# Shaping a nanobody against an acyl-CoA isomerase

The target is 2-(1,2-epoxy-1,2-dihydrophenyl)acetyl-CoA isomerase from Actinomycetes, or possibly one domain of it. The site combines loops from the early part of its chain with neighbouring strands and an arginine-bearing helix.

Target sequence: MATTVDVVDDGCVRTLVMNGPMSLNSLAESTANALHDQIQMAERDENIHAIVLTGAGEHFSAGGDAEGVLSAHGPSDDDAILRFMRAYQRAARAVWESPLPIIAAVSGVAYGGAFNLAIACDLVVCSRSARFCQVFLRRGLVPDFGGAFILPRIVGMQRAKELILLADEIDAVAAYDLGFVNVVVDTPDQARSHAQGLAHRISAESRLAVSLTKKLLHQSASGSFPSALELEALSQTLVLGSDKARSAFEAFRER

Starting nanobody: EVQLVESGGGLVQPGGSLTLSCAASGFTFSIYPMAWYRQAPGKKRELVAGVSASGSTNYMDSVKGRFTISRDNAKNSVYLQMNSLRAEDTAVYYCAAAGLDPNGFIIYYWGQGTLVTVSS

Structure prediction before any mutation:
């Protein structure tokens, strides 16, 4: 029984819950596909303005299901393994590229691909029980879910190499100090509630302005300053024509 | 030593009910996810129902609405309430606990199993 992705809506906030107690919420191929599909469905639903991603119970996720892949396809079926990896990549892209804000609520284990899935989110809230590990080398694997791209851009190259090459587990306080966790709270339920609260706060803003702001941040991290300014100018032009911006501007002028 | 001891199996008629129990010892029960698996002769062992340390549950599709898993952390016990039993539910039922090894692989601890036979 693979980890399922349960959907719980609260107003304009969709919470995606990875639920597989005996797999510690590990990411099966079907789990990755469900994450991708649910994010796409949220993007197409005008009533959904933000996403929270979390694990059921006490853990976020133990990471990718490499044993499941090898058991299903055999170690020499490169085409089948690549198709499995593409499911992981589609899920990582869905999180990273979503026009919706996505907030991770992390408790307990966040290992390997699950670590990288969490930091692909826009904000990370964790409880004090959170344990993060770039476990790949201990499993004879390389980083996936975009981790080798994302992690050094958050913590710097030297800290990323330390985390990945040594594969040491780190706790919530260390994660906060390194800069890939925004908030630490006491319990798993509090982490989920706090993440949902942040999602509601962002949802109060223009959906277009939030989407374009996320895009500016991502493109500016990898582009040139002139290209960043061009996207900024076009994005600002689009939002200045919006009802939300005009209403705010009219209110200001009437003061 | 980790020990999981199942009880409550037996012969039951179709439509009947049974409650399976699993007593756990030799580890910190309250922090481990627990489950019931089953294995019919000549079949692979399959997950029937799981429960996380904090009480979140999942079920295989064919048992949803008929079976209920629960745990009692004070008694170090996990239970499977089986209602509306069918012939295809006939199997040896195993209690299991899941953990992580230092390399992040999931490891399982197993009980010896208890036989459930559903026949008229």
């Amino acid at each position: 029984m693979a980890t399922t992705v349960d959907v719980v809506d609260d107003g304009c906030v969709r919470t995606l819950v990875m639920n597989g107690p005996m797999s510690l919420n590990s990411l099966a191929e079907s789990t990755a596909n469900a994450l991708h599909d649910q994010i796409q469905m949220a993007e197409r639903d005008e009533n959904i303005h933000a996403i929270v991603l979390t694990g059921a119970g006490e853990h976020f996720s133990a990471g990718g299901d490499a044993e499941g892949v090898l058991s299903a396809h055999g170690p020499s079926d490169d085409d089948a393994i690549l198709r499995f990896m593409r499911a992981y990549q589609r899920a990582a892209r869905a999180v990273w590229e979503s026009p919706l804000p996505i907030i991770a609520a992390v408790s307990g284990v966040a290992y390997g691909g699950a670590f990288n899935l969490a930091i692909a989110c826009d904000l990370v809230v964790c409880s004090r029980s959170a344990r993060f590990c770039q476990v790949f080398l201990r499993r004879g694997l390389v980083p996936d879910f975009g981790g080798a791209f994302i992690l050094p851009r958050i913590v710097g190259m030297q800290r990323a190499k330390e985390l990945i090459l040594l594969a040491d587990e780190i706790d919530a306080v260390a994660a906060y100090d390194l800069g890939f966790v925004n908030v630490v709270v006491d319990t798993p339920d509090q982490a989920r509630s706090h993440a949902q609260g942040l999602a509601h706060r962002i949802s109060a803003e223009s959906r277009l302005a939030v989407s374009l702001t996320k895009k500016l941040l991502h493109q500016s991290a990898s582009g040139s300053f002139p290209s960043a300014l061009e996207l900024e100018a076009l994005s600002q032009t689009l939002v200045l024509g919006s009802d939300k911006a005009r209403s705010a501007f009219e209110a200001f002028r009437e003061r | 030593e980790v020990q999981l001891v199942e009880s409550g199996g037996g012969l039951v008629q179709p439509g009947g009910s049974l409650t399976l129990s699993c007593a756990a010892s030799g580890f910190t029960f309250s922090i481990y996810p627990m489950a019931w698996y089953r294995q019919a002769p000549g079949k692979k062992r399959e997950l029937v129902a799981g429960v996380s340390a904090s009480g979140s549950t999942n079920y295989m599709d064919s048992v949803k609405g008929r079976f209920t898993i629960s745990r009692d952390n004070a008694k170090n016990s996990v239970y499977l309430q089986m209602n509306s039993l069918r012939a295809e539910d006939t199997a040896v039922y195993y209690c299991a606990a899941a953990g992580l090894d230092p390399n992040g692989f999931i490891i399982y601890y197993w009980g010896q199993g208890t036989l459930v036979t559903v026949s008229s």

Nothing here is measured in a lab: all structures and effects on binding are computed. Numbering runs sequentially along each chain, rather than by an antibody scheme. Each variant changes the nanobody, starting from the best design so far, called the parent.

## The three binding loops

What happens if Asn103 and Gly104, both in CDR3, change to Leu?

Prediction: The variant underperforms badly in silico. In the parent, Asn103 rests against target Arg138, and the Gly104 backbone hydrogen-bonds to target Arg139. The variant cannot be placed reliably, so no new contacts explain the loss.

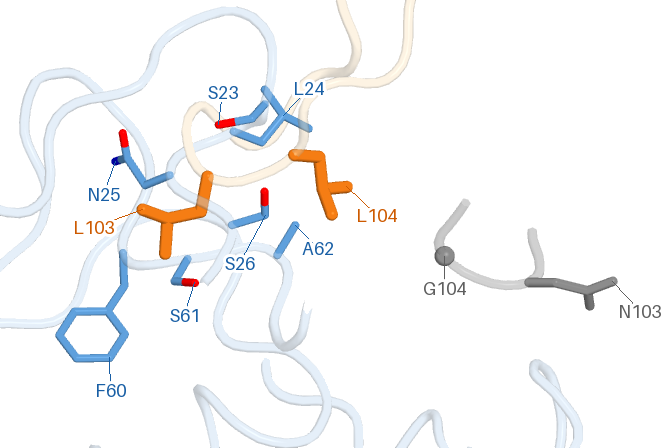
Asn103 to Leu and Gly104 to Leu, overlaid on the parent's pose, with old side chains gray, new ones orange and target residues, including Ser23, Leu24 and Phe60, blue. Only one of the repeated predictions is pictured each time, with dashes for its possible hydrogen bonds; a bond that most other predictions lack is treated as absent in the text.

What about Ser54 to Tyr, Phe105 to Tyr and Ile106 to Leu?

Prediction: Together they are expected to hurt greatly. The original residues touch target Gly57, Arg139 and Ser23, respectively, while the variant has no dependable pose. Extra bulk or altered shape may spoil the fit, but no single change can be blamed.

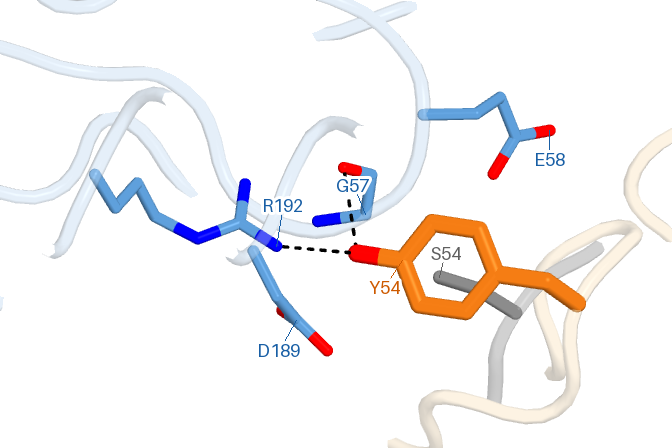
Ser54 to Tyr, with target Gly57, Glu58, Asp189 and Arg192.

How does Pro33 to Gly, in CDR1, fare?

Prediction: It falls far behind the parent in silico. Pro33 lies against target Pro21 and Leu24, and with glycine no convincing complex emerges. The proline ring probably supplies a fitted nonpolar surface, loop stiffness or both.

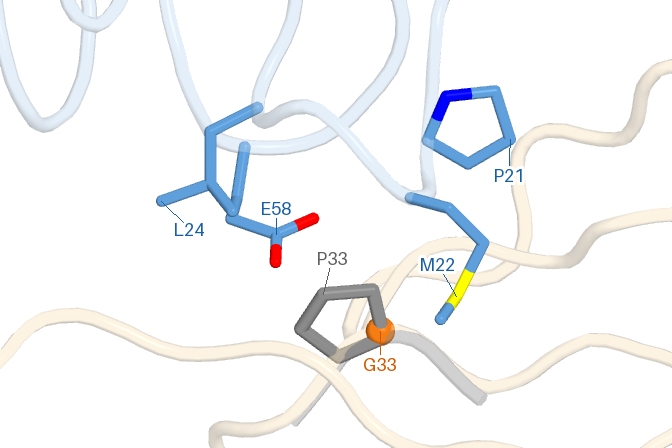
Pro33 to Gly, with target Pro21, Met22, Leu24 and Glu58.

What follows from Leu100 to Glu and Phe105 to Asn in CDR3?

Prediction: A large loss is expected. Leu100 sits on a hydrophobic target patch of Leu24, Val109 and Tyr111, whereas Glu100 forms a salt bridge with target Arg131. Asn105 only grazes target Arg139, against which the phenylalanine lay. Elsewhere, binder Ile106 gains target Leu24 as Pro33 loses it. The charge pair apparently cannot repay the lost packing.

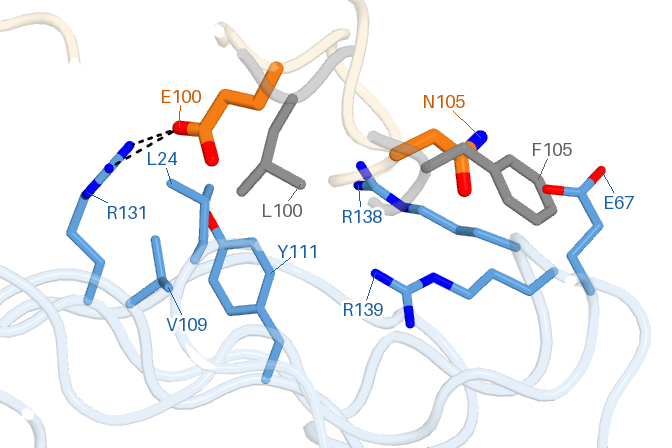
Leu100 to Glu and Phe105 to Asn, with target Leu24, Val109, Tyr111, Arg131 and Arg139.

## CDR2 and the contacts around target Met22

What does Ser56 to Tyr do in CDR2?

Prediction: It outperforms the starting design in silico and becomes the parent. Serine's hydrogen bond to the backbone of target Gly57 gives way to packing against target Ala56 and Gly57. These small residues plausibly leave a surface that a flat ring covers well. The gain comes even though binder Leu100 loses touch with target Tyr111.

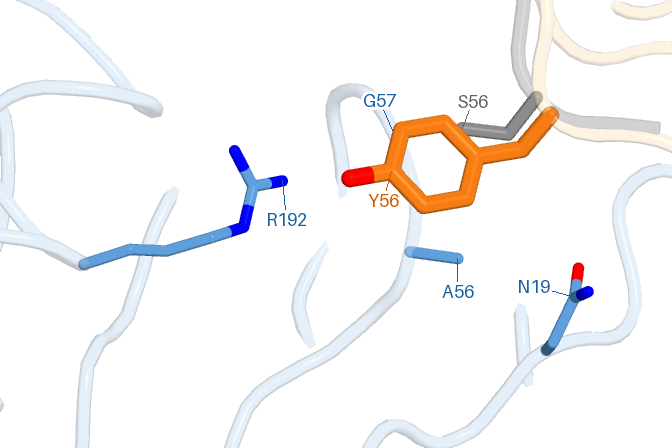
Ser56 to Tyr, with target Asn19, Ala56, Gly57 and Arg192.

How do Ser52 to Thr, Ser54 to Thr and Tyr108 to Phe compare?

Prediction: This variant underperforms in silico. The CDR2 threonines make fuller contact than the serines, both with target Gly57 and Thr52 also with target Pro21. In CDR3, Phe108 still touches target Met22 but lacks the hydroxyl that bonds to its backbone. That lost bond may outweigh the added packing, though the changes are not tested separately.

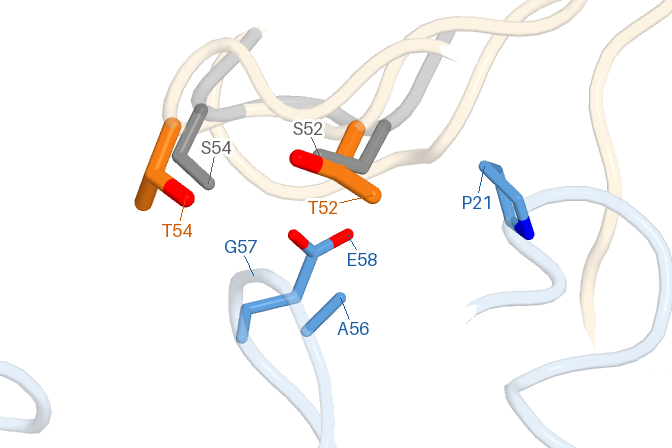
Ser52 to Thr and Ser54 to Thr, with target Pro21, Ala56, Gly57 and Glu58.

Suppose Pro33 changes to Lys, Asn103 to Leu and Phe105 to Leu?

Prediction: The combination is expected to hurt severely. In the parent, these residues meet target Pro21, Arg138 and Arg139, respectively. The variant's placement is too uncertain to show new contacts, although the result fits the earlier cost of removing Pro33.

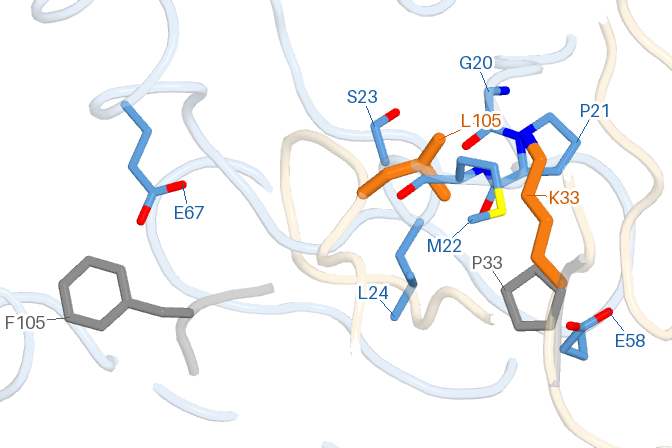
Pro33 to Lys and Phe105 to Leu, overlaid on the parent's pose, with target Pro21, Met22, Leu24, Glu58 and Glu67.

And Tyr108 to Lys alone?

Prediction: The parent outperforms it by a wide margin in silico. Tyr108 both leans on target Met22 and hydrogen-bonds to its backbone, while the lysine variant finds no trustworthy pose. A flexible, charged chain seems a poor substitute for an aromatic ring beside methionine.

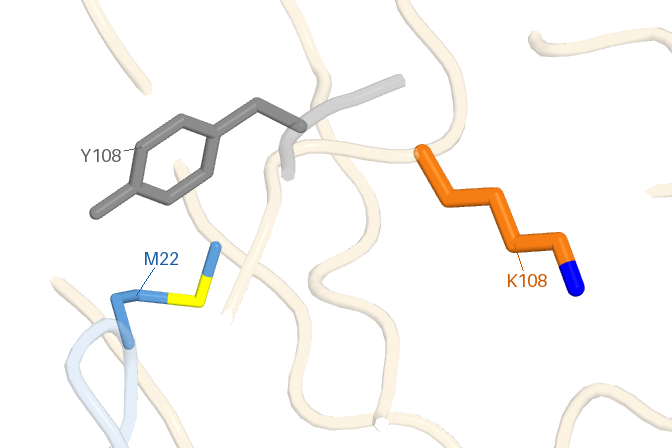
Tyr108 to Lys, with target Met22.

What comes of Ser52 to Asn with Asn58 to Gln in CDR2?

Prediction: The pair is expected to help, and both join Tyr56 in the parent. Where Ser52 only brushed the surface, Asn52 contacts target Pro21 and hydrogen-bonds to the backbone of target Ala56. Gln58 keeps target Pro21, adds target Met1 and bonds to the backbone of target Ala2. Binder Leu100 also regains target Tyr111. Longer amide side chains likely suit these loops by reaching exposed backbone, though either change could carry the gain.

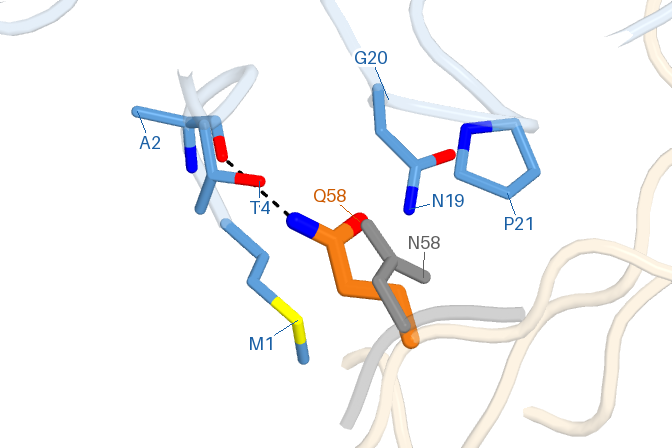
Asn58 to Gln, with target Met1, Ala2, Asn19 and Pro21.

Where do Ser54 to Asp, Gln58 to Asn and, in CDR3, Gly99 to Leu lead?

Prediction: The variant underperforms heavily in silico. Asn58 retains packing but loses the bond to target Ala2. Asp54, like the serine, only skims the target, and Leu99 finds no lasting partner where glycine grazed target Leu24. Binder Asn52 also loses its bond to target Ala56, and Tyr56 leaves target Gly57, suggesting a wider disturbance of CDR2.

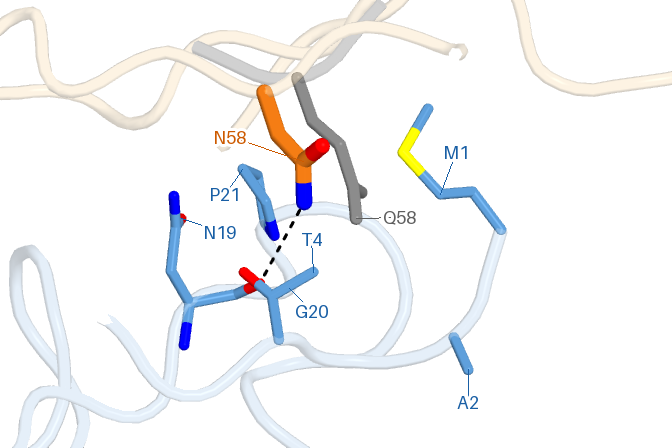
Gln58 to Asn, with target Met1, Ala2, Asn19 and Pro21.

## From the target's loops to its arginines

What is the effect of Ala53 to Ser with Gly104 to Leu?

Prediction: These changes are expected to hurt substantially. In CDR2, Ser53 touches target Glu58 without alanine's backbone hydrogen bond. In CDR3, Leu104 loses glycine's bond to target Arg139 and makes no stable contact. The nanobody shifts, also breaking bonds to target Ala56 and Arg138. Either change could be responsible.

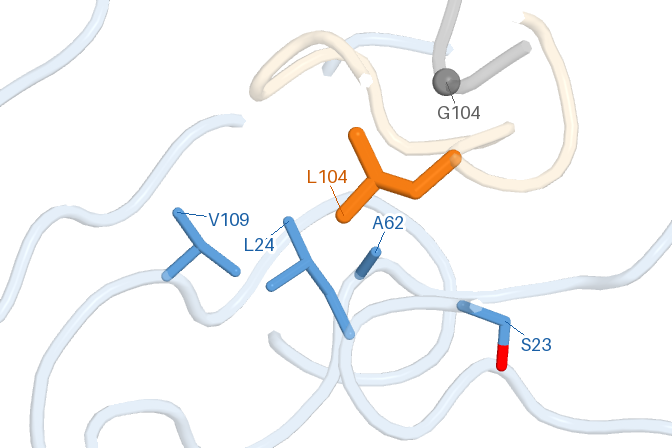
Gly104 to Leu, with the parent overlaid on the variant's pose, beside target Ser23, Leu24, Ala62 and Val109.

How about Pro33 to Val, Asn52 to Tyr and Gln58 to Trp?

Prediction: In silico, the set underperforms the parent. Val33 contacts target Met22 instead of Pro21 and Leu24. Tyr52 keeps the bond to target Ala56 and packs more broadly, while Trp58 covers target Pro21 and Met22 but gives up the Ala2 bond. Binder Thr57 loses its backbone bond to target Asn19. Added aromatic surface seems not to offset these losses.

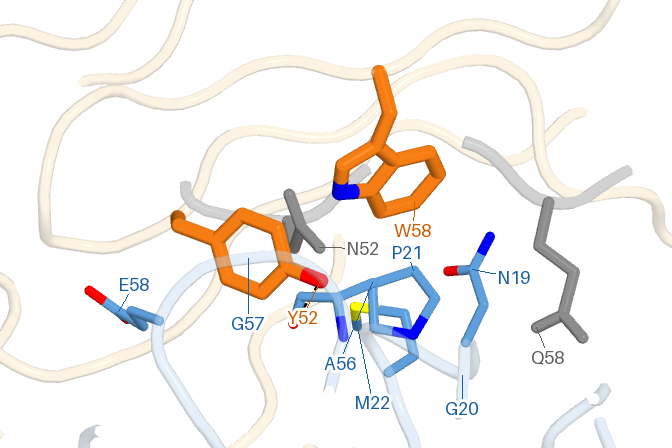
Asn52 to Tyr and Gln58 to Trp, with target Asn19, Pro21, Met22, Ala56 and Glu58.

What if CDR3 takes Pro102 to Glu, Asn103 to Asp and Gly104 to Leu?

Prediction: This variant outperforms the parent in silico, and all three changes are carried forward. Leu104 keeps the backbone bond to target Arg139 and adds packing against target Tyr111, Cys133 and Arg138. Asp103 trades asparagine's contact with target Arg138 for a backbone bond to Arg139. Glu102 loses proline's backbone bond to target Arg138, scarcely touching it, and Leu100 leaves target Val109.

Leu104 also appears in two poor variants, so its value probably depends on context. Acidic neighbours may help orient the loop near the arginines, although neither shows a salt bridge.

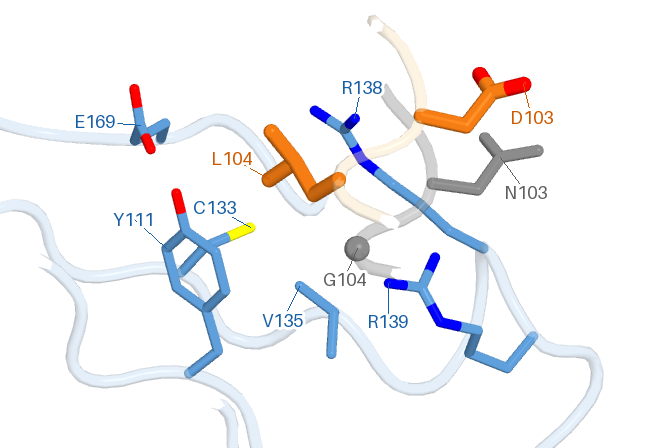
Gly104 to Leu and Asn103 to Asp, with target Tyr111, Cys133, Arg138 and Arg139.

How does the design respond to Gln58 to Asp, Asp103 to Leu and Phe105 to Leu?

Prediction: A steep drop is expected. Asp58 still touches target Met1 and Pro21 but loses the bonds to the target backbone at Ala2 and Asn19, plausibly because it is shorter and lacks an amide donor. Leu103 loses the bond to target Arg139 and merely brushes Arg138, while Leu105 preserves phenylalanine's contact with Arg139.

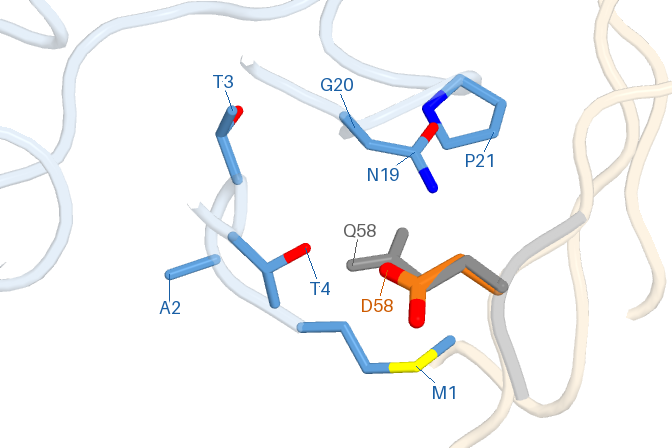
Gln58 to Asp, with target Met1, Ala2, Asn19 and Pro21.

## The whole interface

The best design carries Ser52 to Asn, Ser56 to Tyr, Asn58 to Gln, Pro102 to Glu, Asn103 to Asp and Gly104 to Leu. It far outperforms the start in silico, with a confidently modelled interface.

Final sequence: EVQLVESGGGLVQPGGSLTLSCAASGFTFSIYPMAWYRQAPGKKRELVAGVNASGYTQYMDSVKGRFTISRDNAKNSVYLQMNSLRAEDTAVYYCAAAGLDEDLFIIYYWGQGTLVTVSS

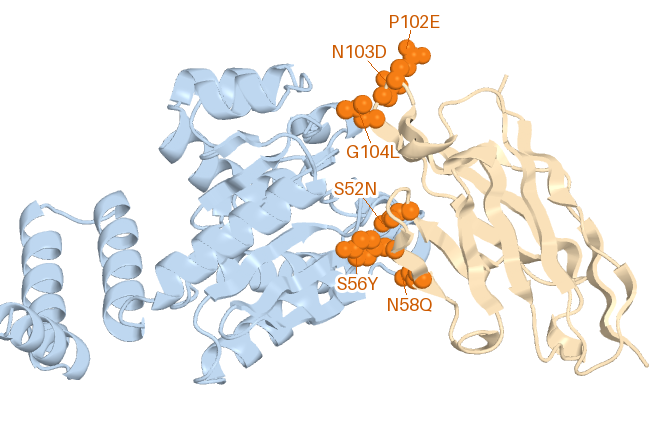
The final complex, with the target pale blue, the nanobody pale orange and side chains that differ from the start as orange spheres.

Against the target loop from Pro21 to Leu24, the predictions favor keeping the binder's rigid Pro33 and aromatic, hydrogen-bonding Tyr108. In CDR2, they favor a tyrosine at 56 over target Ala56 and Gly57. Single changes support each of these choices.

The remaining preferences come from combined changes and are less certain. The predictions favor amides that reach target backbone at binder positions 52 and 58, a hydrophobic Leu100, and Phe105 beside target Arg139. They favor Leu104 against target Tyr111 and Cys133 when Glu102 and Asp103 accompany it. They disfavor variants with leucine at 103 or a larger residue at 54, and those that swap Leu100's packing for charge or sacrifice Gln58's hydrogen bonding.